# Side-chain swaps in a nanobody designed against an Asp23/Gls24 family protein

Target sequence: MALKVVKGMGEITETRPEVNILKSGGINIDLHLSVKQDVKIPELSEKIQRKLKEYLLETSGIETKEIKIHIDKIFYEDKK

Starting nanobody (VHH) sequence: EVQLVESGGGLVQAGGSLRLSCVASGIDVENSILAWYRQPPGNERDWVATILAQVKIYADSVKGRFTVSRDNAKNTLYLQMNSLEPEDTATYYCWDFFNGIWGQGTLVTVSS

Co-folded model of the target and the binder:
Amino acid sequence: MALKVVKGMGEITETRPEVNILKSGGINIDLHLSVKQDVKIPELSEKIQRKLKEYLLETSGIETKEIKIHIDKIFYEDKK
Amino acid sequence: EVQLVESGGGLVQAGGSLRLSCVASGIDVENSILAWYRQPPGNERDWVATILAQVKIYADSVKGRFTVSRDNAKNTLYLQMNSLEPEDTATYYCWDFFNGIWGQGTLVTVSS
């Protein structure tokens, strides 16, 4: 069961997935994210790619050929 | 502040139909990766269906009988359940992939 894929991920403010179904039967995912300023983007991106691939394979057997992460926006919070 | 609230459960005869709703707040269902799970009495939660952009994915046990959909204007995820069987009896939950948030569940009882 793919619980808590992004537990503690209050650092993600928006998501927008786009999916392309491949002729081979798998899918490609372009995932657009908006994040807070303190996010370690490479680590977040790797975690999402791994967890989403695992989730889709474990629940449905769907192979995700590629998951591309796009950072659309970084939000800076007032430090007061 | 992400909340998911399921509704539409109840008692239904075998062979019947029921539509569940999951009203979301704090996220947009249009842009979320959402799923339905169910927990039969005394058992673990089992995956039922996932909606990811335009793609709808189902567990083998419900394919052809259940349909997941969403109404973006109402920010609501639906599960249409047809040809219900006693083994579909469970508490049904919606789940948000990114936040890891569950709703409180809605009970479906299918009598024979």
């Amino acid at each position: 069961m793919a619980l808590k894929v992004v537990k503690g991920m209050g650092e993600i403010t928006e998501t927008r997935p786009e999916v392309n179904i491949l002729k081979s039967g798998g899918i490609n995912i372009d995932l657009h994210l908006s994040v807070k300023q303190d996010v370690k983007i490479p680590e977040l991106s790797e975690k999402i790619q791994r967890k989403l691939k695992e989730y889709l394979l474990e629940t449905s057997g769907i192979e995700t050929k590629e998951i591309k992460i796009h950072i659309d926006k970084i939000f800076y919070e007032d430090k007061k | 502040e992400v909340q998911l609230v399921e509704s539409g459960g109840g008692l239904v005869q075998a062979g019947g139909s029921l539509r569940l709703s999951c009203v979301a707040s704090g996220i947009d269902v249009e842009n979320s990766i959402l799923a339905w799970y169910r927990q039969p009495p005394g058992n673990e939660r089992d995956w039922v269906a996932t909606i990811l952009a335009q793609v709808k994915i189902y567990a083998d046990s419900v394919k052809g009988r259940f349909t997941v959909s969403r109404d973006n204007a109402k920010n609501t995820l639906y599960l249409q359940m047809n040809s219900l069987e006693p083994e579909d009896t469970a508490t049904y939950y919606c789940w948000d992939f990114f936040n890891g948030i569950w709703g409180q569940g809605t009970l479906v009882t299918v009598s024979s």

The target is an Asp23/Gls24 family envelope stress response protein, or possibly one domain of it, from Candidatus Atribacteria bacterium HGW-Atribacteria-1. Its site is largely hydrophobic, combining a helical face from Ile48 to Ser60, strand residues including Thr15, Pro17, Val19 and Leu31, and loop residues such as Ile12 and Ile62. The 112-residue binder meets this surface with all three complementarity-determining regions (CDRs) and part of its framework.

Numbering is sequential along each chain and follows no antibody scheme. All structures and binding effects are computed, not measured. Each trial makes a swap in the template, the best design so far, and is compared with it.

## Trial 1: A53L

Binder Ala53, in CDR2, rests against target Pro17, and A53L gives it a larger hydrophobic side chain. In the prediction, the swap seems to hurt binding badly. No reliable bound arrangement emerges, possibly because there is little room for added bulk beside the target strand.

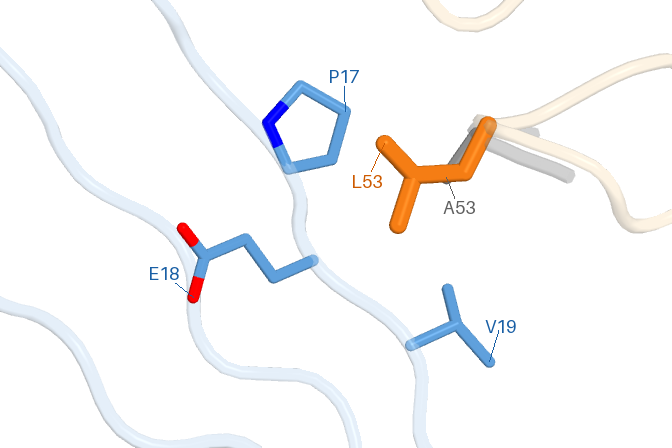
A53L overlaid on the template's pose near target Pro17, Glu18 and Val19, with the old side chain gray, the new one orange and target residues blue. In every panel, a dashed line is a polar contact in that particular model; some don't hold up in repeat predictions, and the text doesn't count them.

## Trial 2: I33Y

I33Y puts an aromatic ring in CDR1, where binder Ile33 contacts Leu52 of the target helix. All told, the variant is predicted to bind far more weakly. Its placement on the target is uncertain, and tyrosine may be a poor match for a space that fits isoleucine.

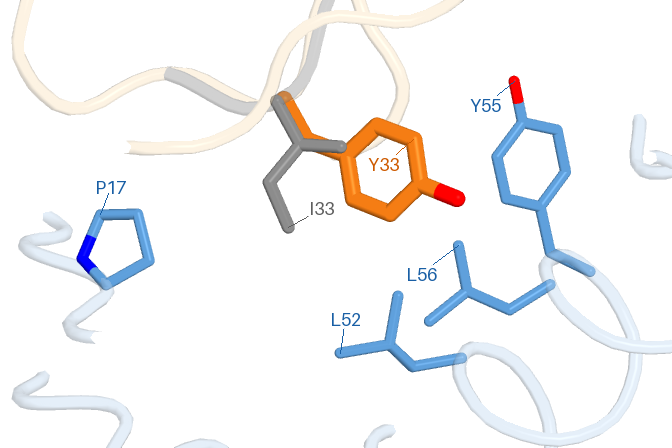
I33Y overlaid on the template's pose, with target Pro17, Leu52, Tyr55 and Leu56.

## Trial 3: I57L

Binder Ile57, in CDR2, touches target Ile62. I57L moves the side chain's branch point without changing its size. Under this variant, interaction with the target is expected to be favoured. Leu57 keeps the contact with target Ile62 and adds target Ser60, suggesting that branching farther from the backbone fits the end of the helix better. I57L is carried into the template.

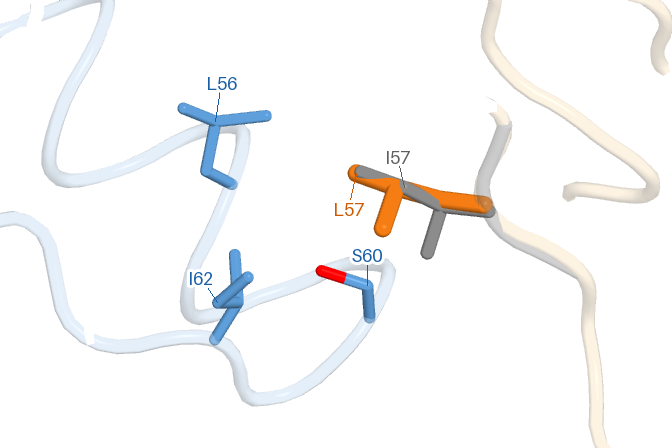
I57L beside target Leu56, Ser60 and Ile62.

## Trial 4: T50V

Binder Thr50, in CDR2, lies against target Tyr55 and forms a hydrogen bond with it. T50V exchanges the hydroxyl for a methyl group. This seems to hurt modelled binding severely, and the variant has no dependable pose. Since valine is close to threonine in shape, the missing hydrogen bond is the likely cause.

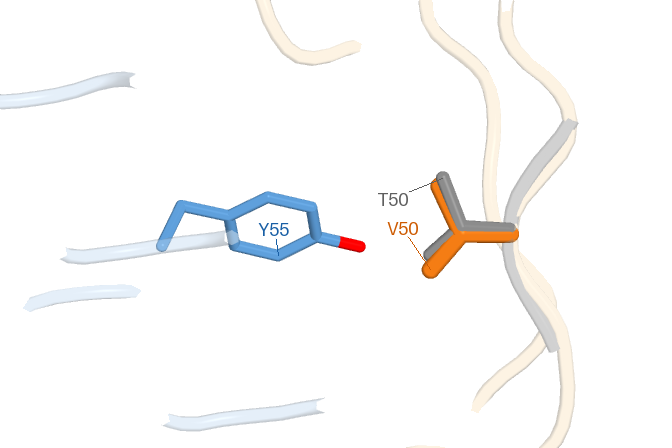
T50V overlaid on the template's pose next to target Tyr55.

## Trial 5: L57A

L57A cuts binder Leu57, which meets target Ser60 and Ile62, down to a methyl group. Overall, the variant is computed to bind much more weakly. Its contacts cannot be assigned with confidence, but alanine plausibly fails to cover the patch that leucine reaches. The template keeps Leu57.

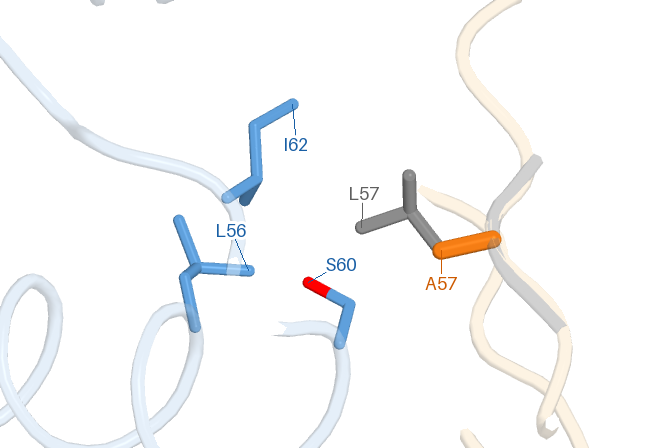
L57A overlaid on the template's pose, with target Leu56, Ser60 and Ile62.

## Trial 6: I33V

I33V removes one carbon from binder Ile33, the CDR1 residue against target Leu52. Under this variant, interaction is predicted to be strongly disfavoured, and the bound geometry is unreliable. With both a larger and a smaller side chain faring poorly, the position appears to need a close match in size and shape.

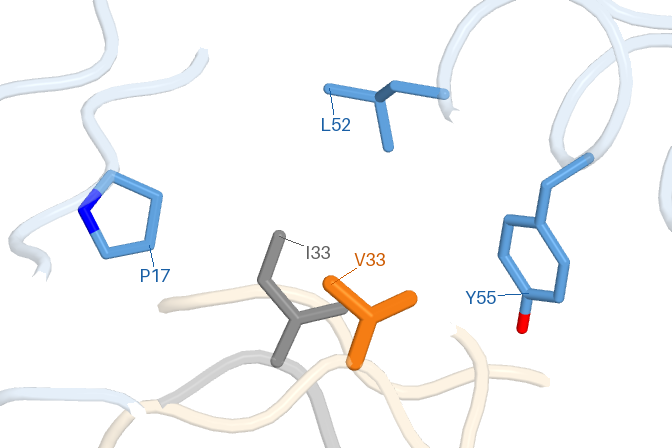
I33V with target Pro17, Leu52 and Tyr55.

## Trial 7: F98Y

Binder Phe98, in CDR3, sits among target Ile12, Thr15 and Leu31, and its backbone forms a hydrogen bond with that of target Met9. F98Y adds a hydroxyl to the tip of the ring. The swap seems to hurt predicted binding greatly. No well-defined complex results, perhaps because this mostly nonpolar pocket has neither the room nor a suitable partner for the hydroxyl.

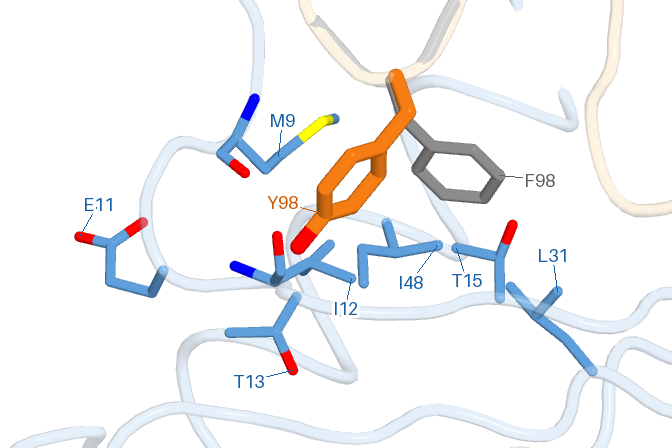
F98Y overlaid on the template's pose among target residues including Met9, Ile12, Thr15 and Leu31.

## Trial 8: F98N

F98N replaces the same binder ring, in contact with target Ile12, Thr15 and Leu31, with a small polar amide. All told, the variant is expected to bind far more weakly. It has no trustworthy pose, though asparagine would presumably leave the pocket underfilled. Together with F98Y, this suggests a preference for a large side chain without polar groups.

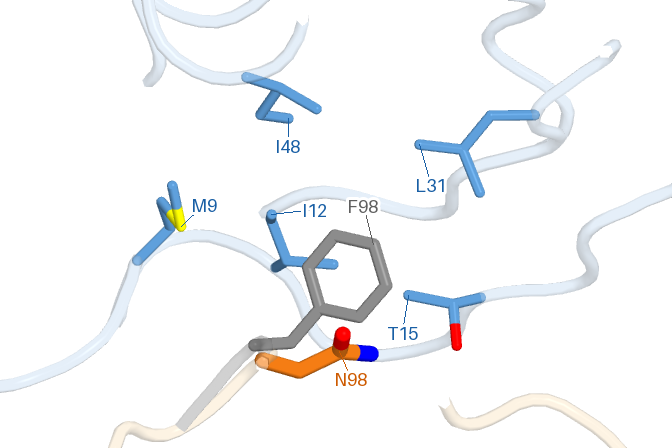
F98N overlaid on the template's pose, with target Met9, Ile12, Thr15, Leu31 and Ile48.

## Trial 9: F97N

The neighbouring binder residue, Phe97, touches target Met9 and the helix residues Lys51, Leu52 and Tyr55. F97N substitutes asparagine for it. Under this variant, modelled interaction with the target is heavily disfavoured. The binder's position is left unresolved, probably because a short amide cannot replace the broad nonpolar face that the ring presents to the helix.

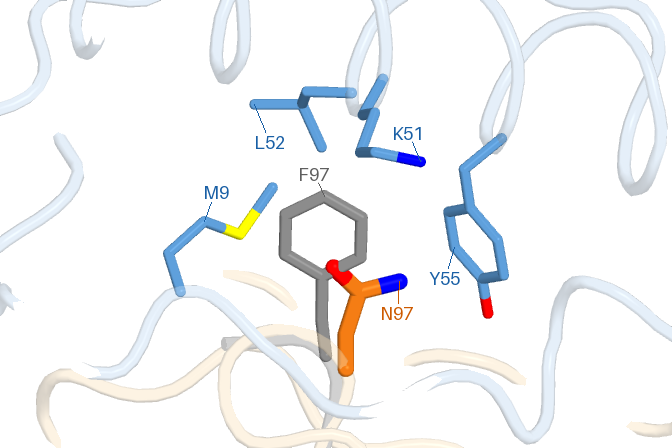
F97N overlaid on the template's pose near target Met9, Lys51, Leu52 and Tyr55.

## Trial 10: L52I

The binder's own Leu52, in CDR2, contacts target Pro17, Val19 and Leu56. L52I moves its branch point closer to the backbone. In the prediction, the swap seems to help binding. Ile52 retains target Pro17 and Val19 but loses Leu56, while binder Phe97 gains a contact with target Val6. These contacts do not clearly explain the gain, although the more restricted isoleucine may steady CDR2 against the target strand. The template now carries L52I+I57L.

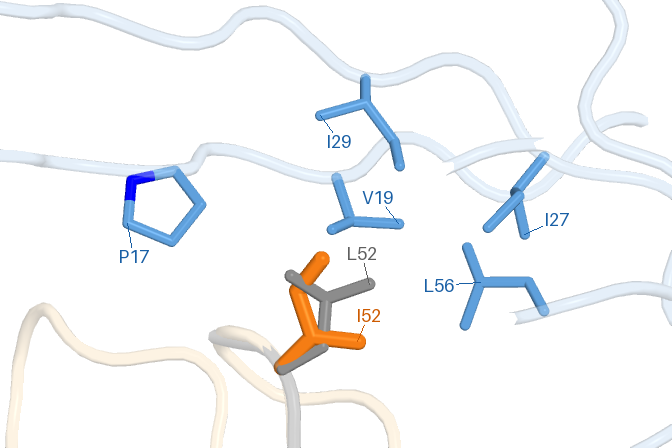
L52I with target Pro17, Val19, Ile27, Ile29 and Leu56.

## Trial 11: D28T

Binder Asp28, in CDR1, has no lasting contact with the target, and D28T removes its negative charge. On balance, the variant is predicted to bind about as well as the template. Thr28 also stays clear of the target, which probably accounts for the result. Elsewhere, binder Trp95 picks up target Leu3 without evident benefit, and the swap is not kept.

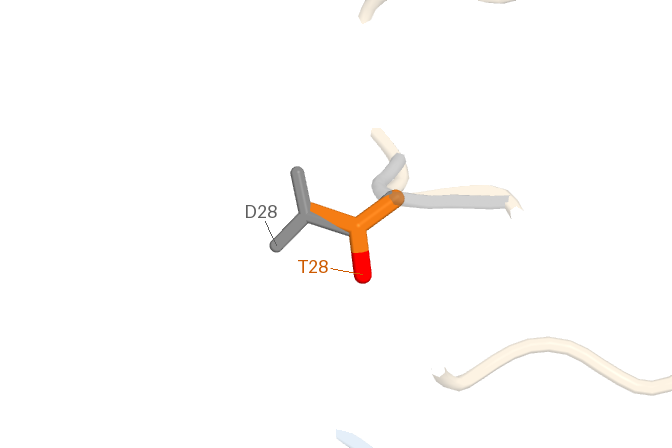
D28T, with no target residue near enough to be drawn.

## Trial 12: S32A

S32A removes the hydroxyl of binder Ser32, a CDR1 residue that only grazes target Thr15. Under this variant, interaction is expected to be essentially unaffected. Ala32 makes no persistent target contact, and binder Phe97 loses target Val6, so neither lost contact appears to contribute much. The template keeps Ser32.

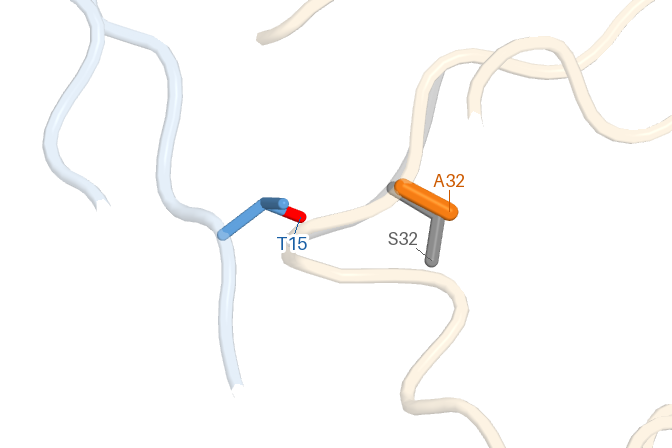
S32A beside target Thr15.

## Trial 13: T50A

T50A strips both the hydroxyl and a methyl group from binder Thr50, the hydrogen-bond partner of target Tyr55. This seems to hurt computed binding sharply, and no credible pose is found. Alanine and valine differ in size but both lack a hydroxyl, which strengthens the inference that the hydrogen bond matters.

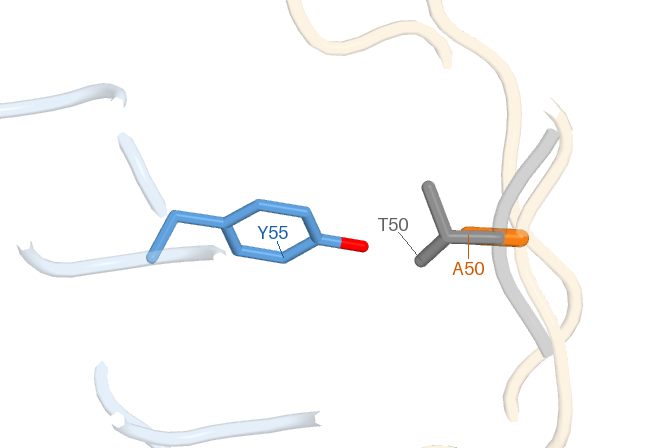
T50A overlaid on the template's pose next to target Tyr55.

## Trial 14: G100D

Binder Gly100, in CDR3, does not consistently touch the target. G100D gives it a short acidic side chain. All told, the modelled variant binds much as the template does. Asp100 just brushes target Val5 and Val6, and probably sits at the rim of the interface, where its charge can remain in water. The swap is not carried forward.

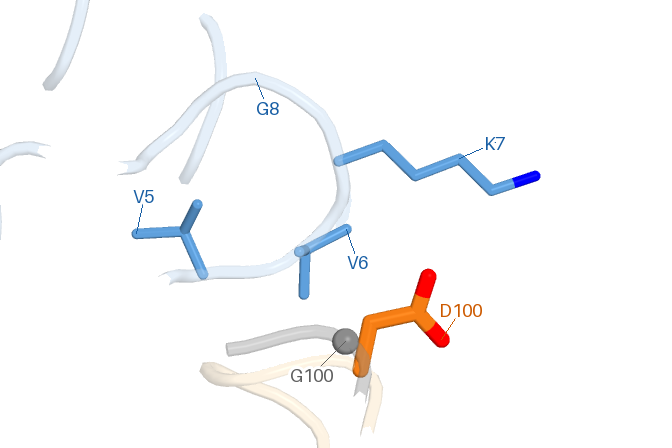
G100D near target Val5, Val6, Lys7 and Gly8.

## Trial 15: A53I

In the current template, binder Ala53 rests on target Val19. A53I introduces a larger, branched side chain. Under this variant, interaction is predicted to be disfavoured. Ile53 contacts target Pro17 instead of Val19, and binder Ile52 gains target Leu56. The added bulk may shift how CDR2 sits on the strand, which would be consistent with the larger loss for leucine. Ala53 stays.

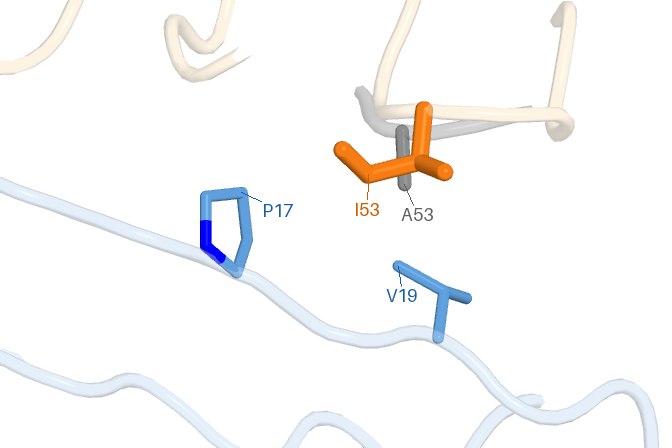
A53I with target Pro17 and Val19.

## Trial 16: K56L

Binder Lys56 lies between two contacting residues of CDR2 but has no stable target contact itself. K56L makes it uncharged and hydrophobic. The swap seems not to matter for predicted binding. Binder Leu56 likewise stays off the target, presumably facing away from it, and a new contact between framework Trp102 and target Leu3 brings no clear advantage. The template is unchanged.

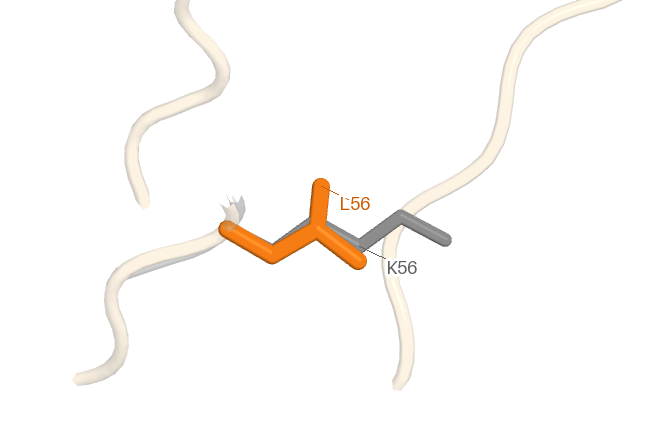
K56L, with no target residue close enough to appear.

## Trial 17: F97M

Binder Phe97 now contacts target Val6, Lys51, Leu52 and Tyr55. F97M trades its ring for a flexible hydrophobic chain. Overall, the variant is computed to bind far more weakly, and its arrangement on the target is in doubt. Since methionine and asparagine both fare badly, hydrophobicity alone seems insufficient here, and the flat, rigid ring is probably what suits the helix.

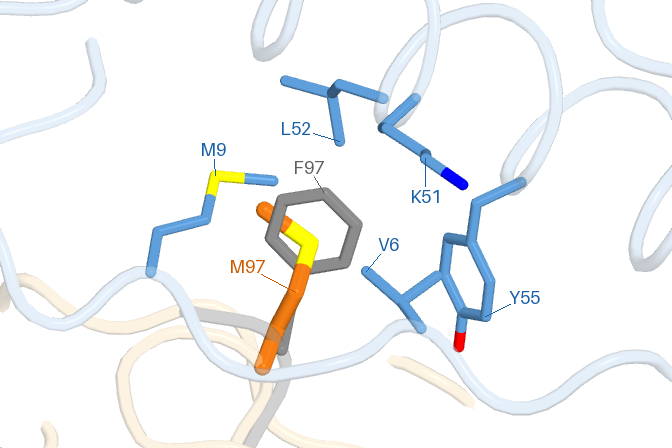
F97M overlaid on the template's pose, with target Val6, Met9, Lys51, Leu52 and Tyr55.

## Final design: L52I+I57L

The best design carries L52I+I57L, two CDR2 swaps that alter branching while preserving size. Its predicted binding is far better than that of the starting nanobody, and its interface is modelled with confidence.

Final sequence: EVQLVESGGGLVQAGGSLRLSCVASGIDVENSILAWYRQPPGNERDWVATIIAQVKLYADSVKGRFTVSRDNAKNTLYLQMNSLEPEDTATYYCWDFFNGIWGQGTLVTVSS

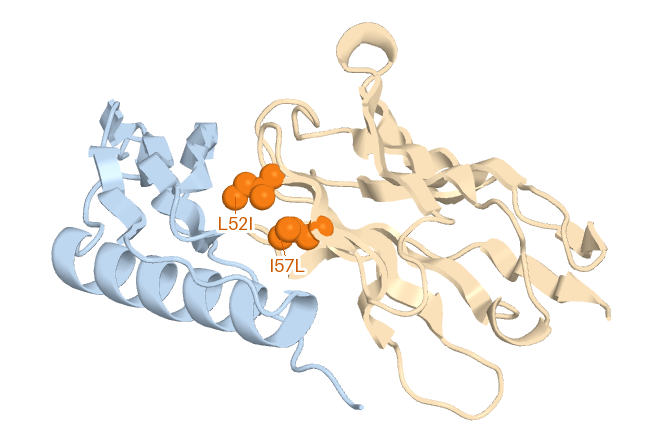
The whole final complex, with the target pale blue, the binder pale orange and the side chains changed by L52I+I57L as orange spheres.

## What this target wants from a binder

The predictions favour a closely fitted hydrophobic surface with a few well-placed hydrogen bonds. In CDR3, they favour phenylalanine at both binder positions 97 and 98, the first against target Lys51, Leu52 and Tyr55, the second against target Thr15 and Leu31. On the helix, they also favour binder Ile33 against target Leu52 and binder Thr50, whose hydroxyl bonds to target Tyr55. Elsewhere in CDR2, the preferred side chains are isoleucine at 52 over target Pro17 and Val19, a small alanine at 53, and leucine at 57 reaching target Ser60 and Ile62.

Binder Asn31 and Gln54 add hydrogen bonds to the target strand, and binder Trp47, Val55 and Trp95 add packing, but no trial tests their importance. The swaps at peripheral binder positions 28, 32, 56 and 100 make little predicted difference. The changes to avoid, according to the predictions, are adding bulk at 53, removing the hydroxyl at 50, resizing 33, truncating 57, giving up the ring at 97 and introducing a polar group at 98.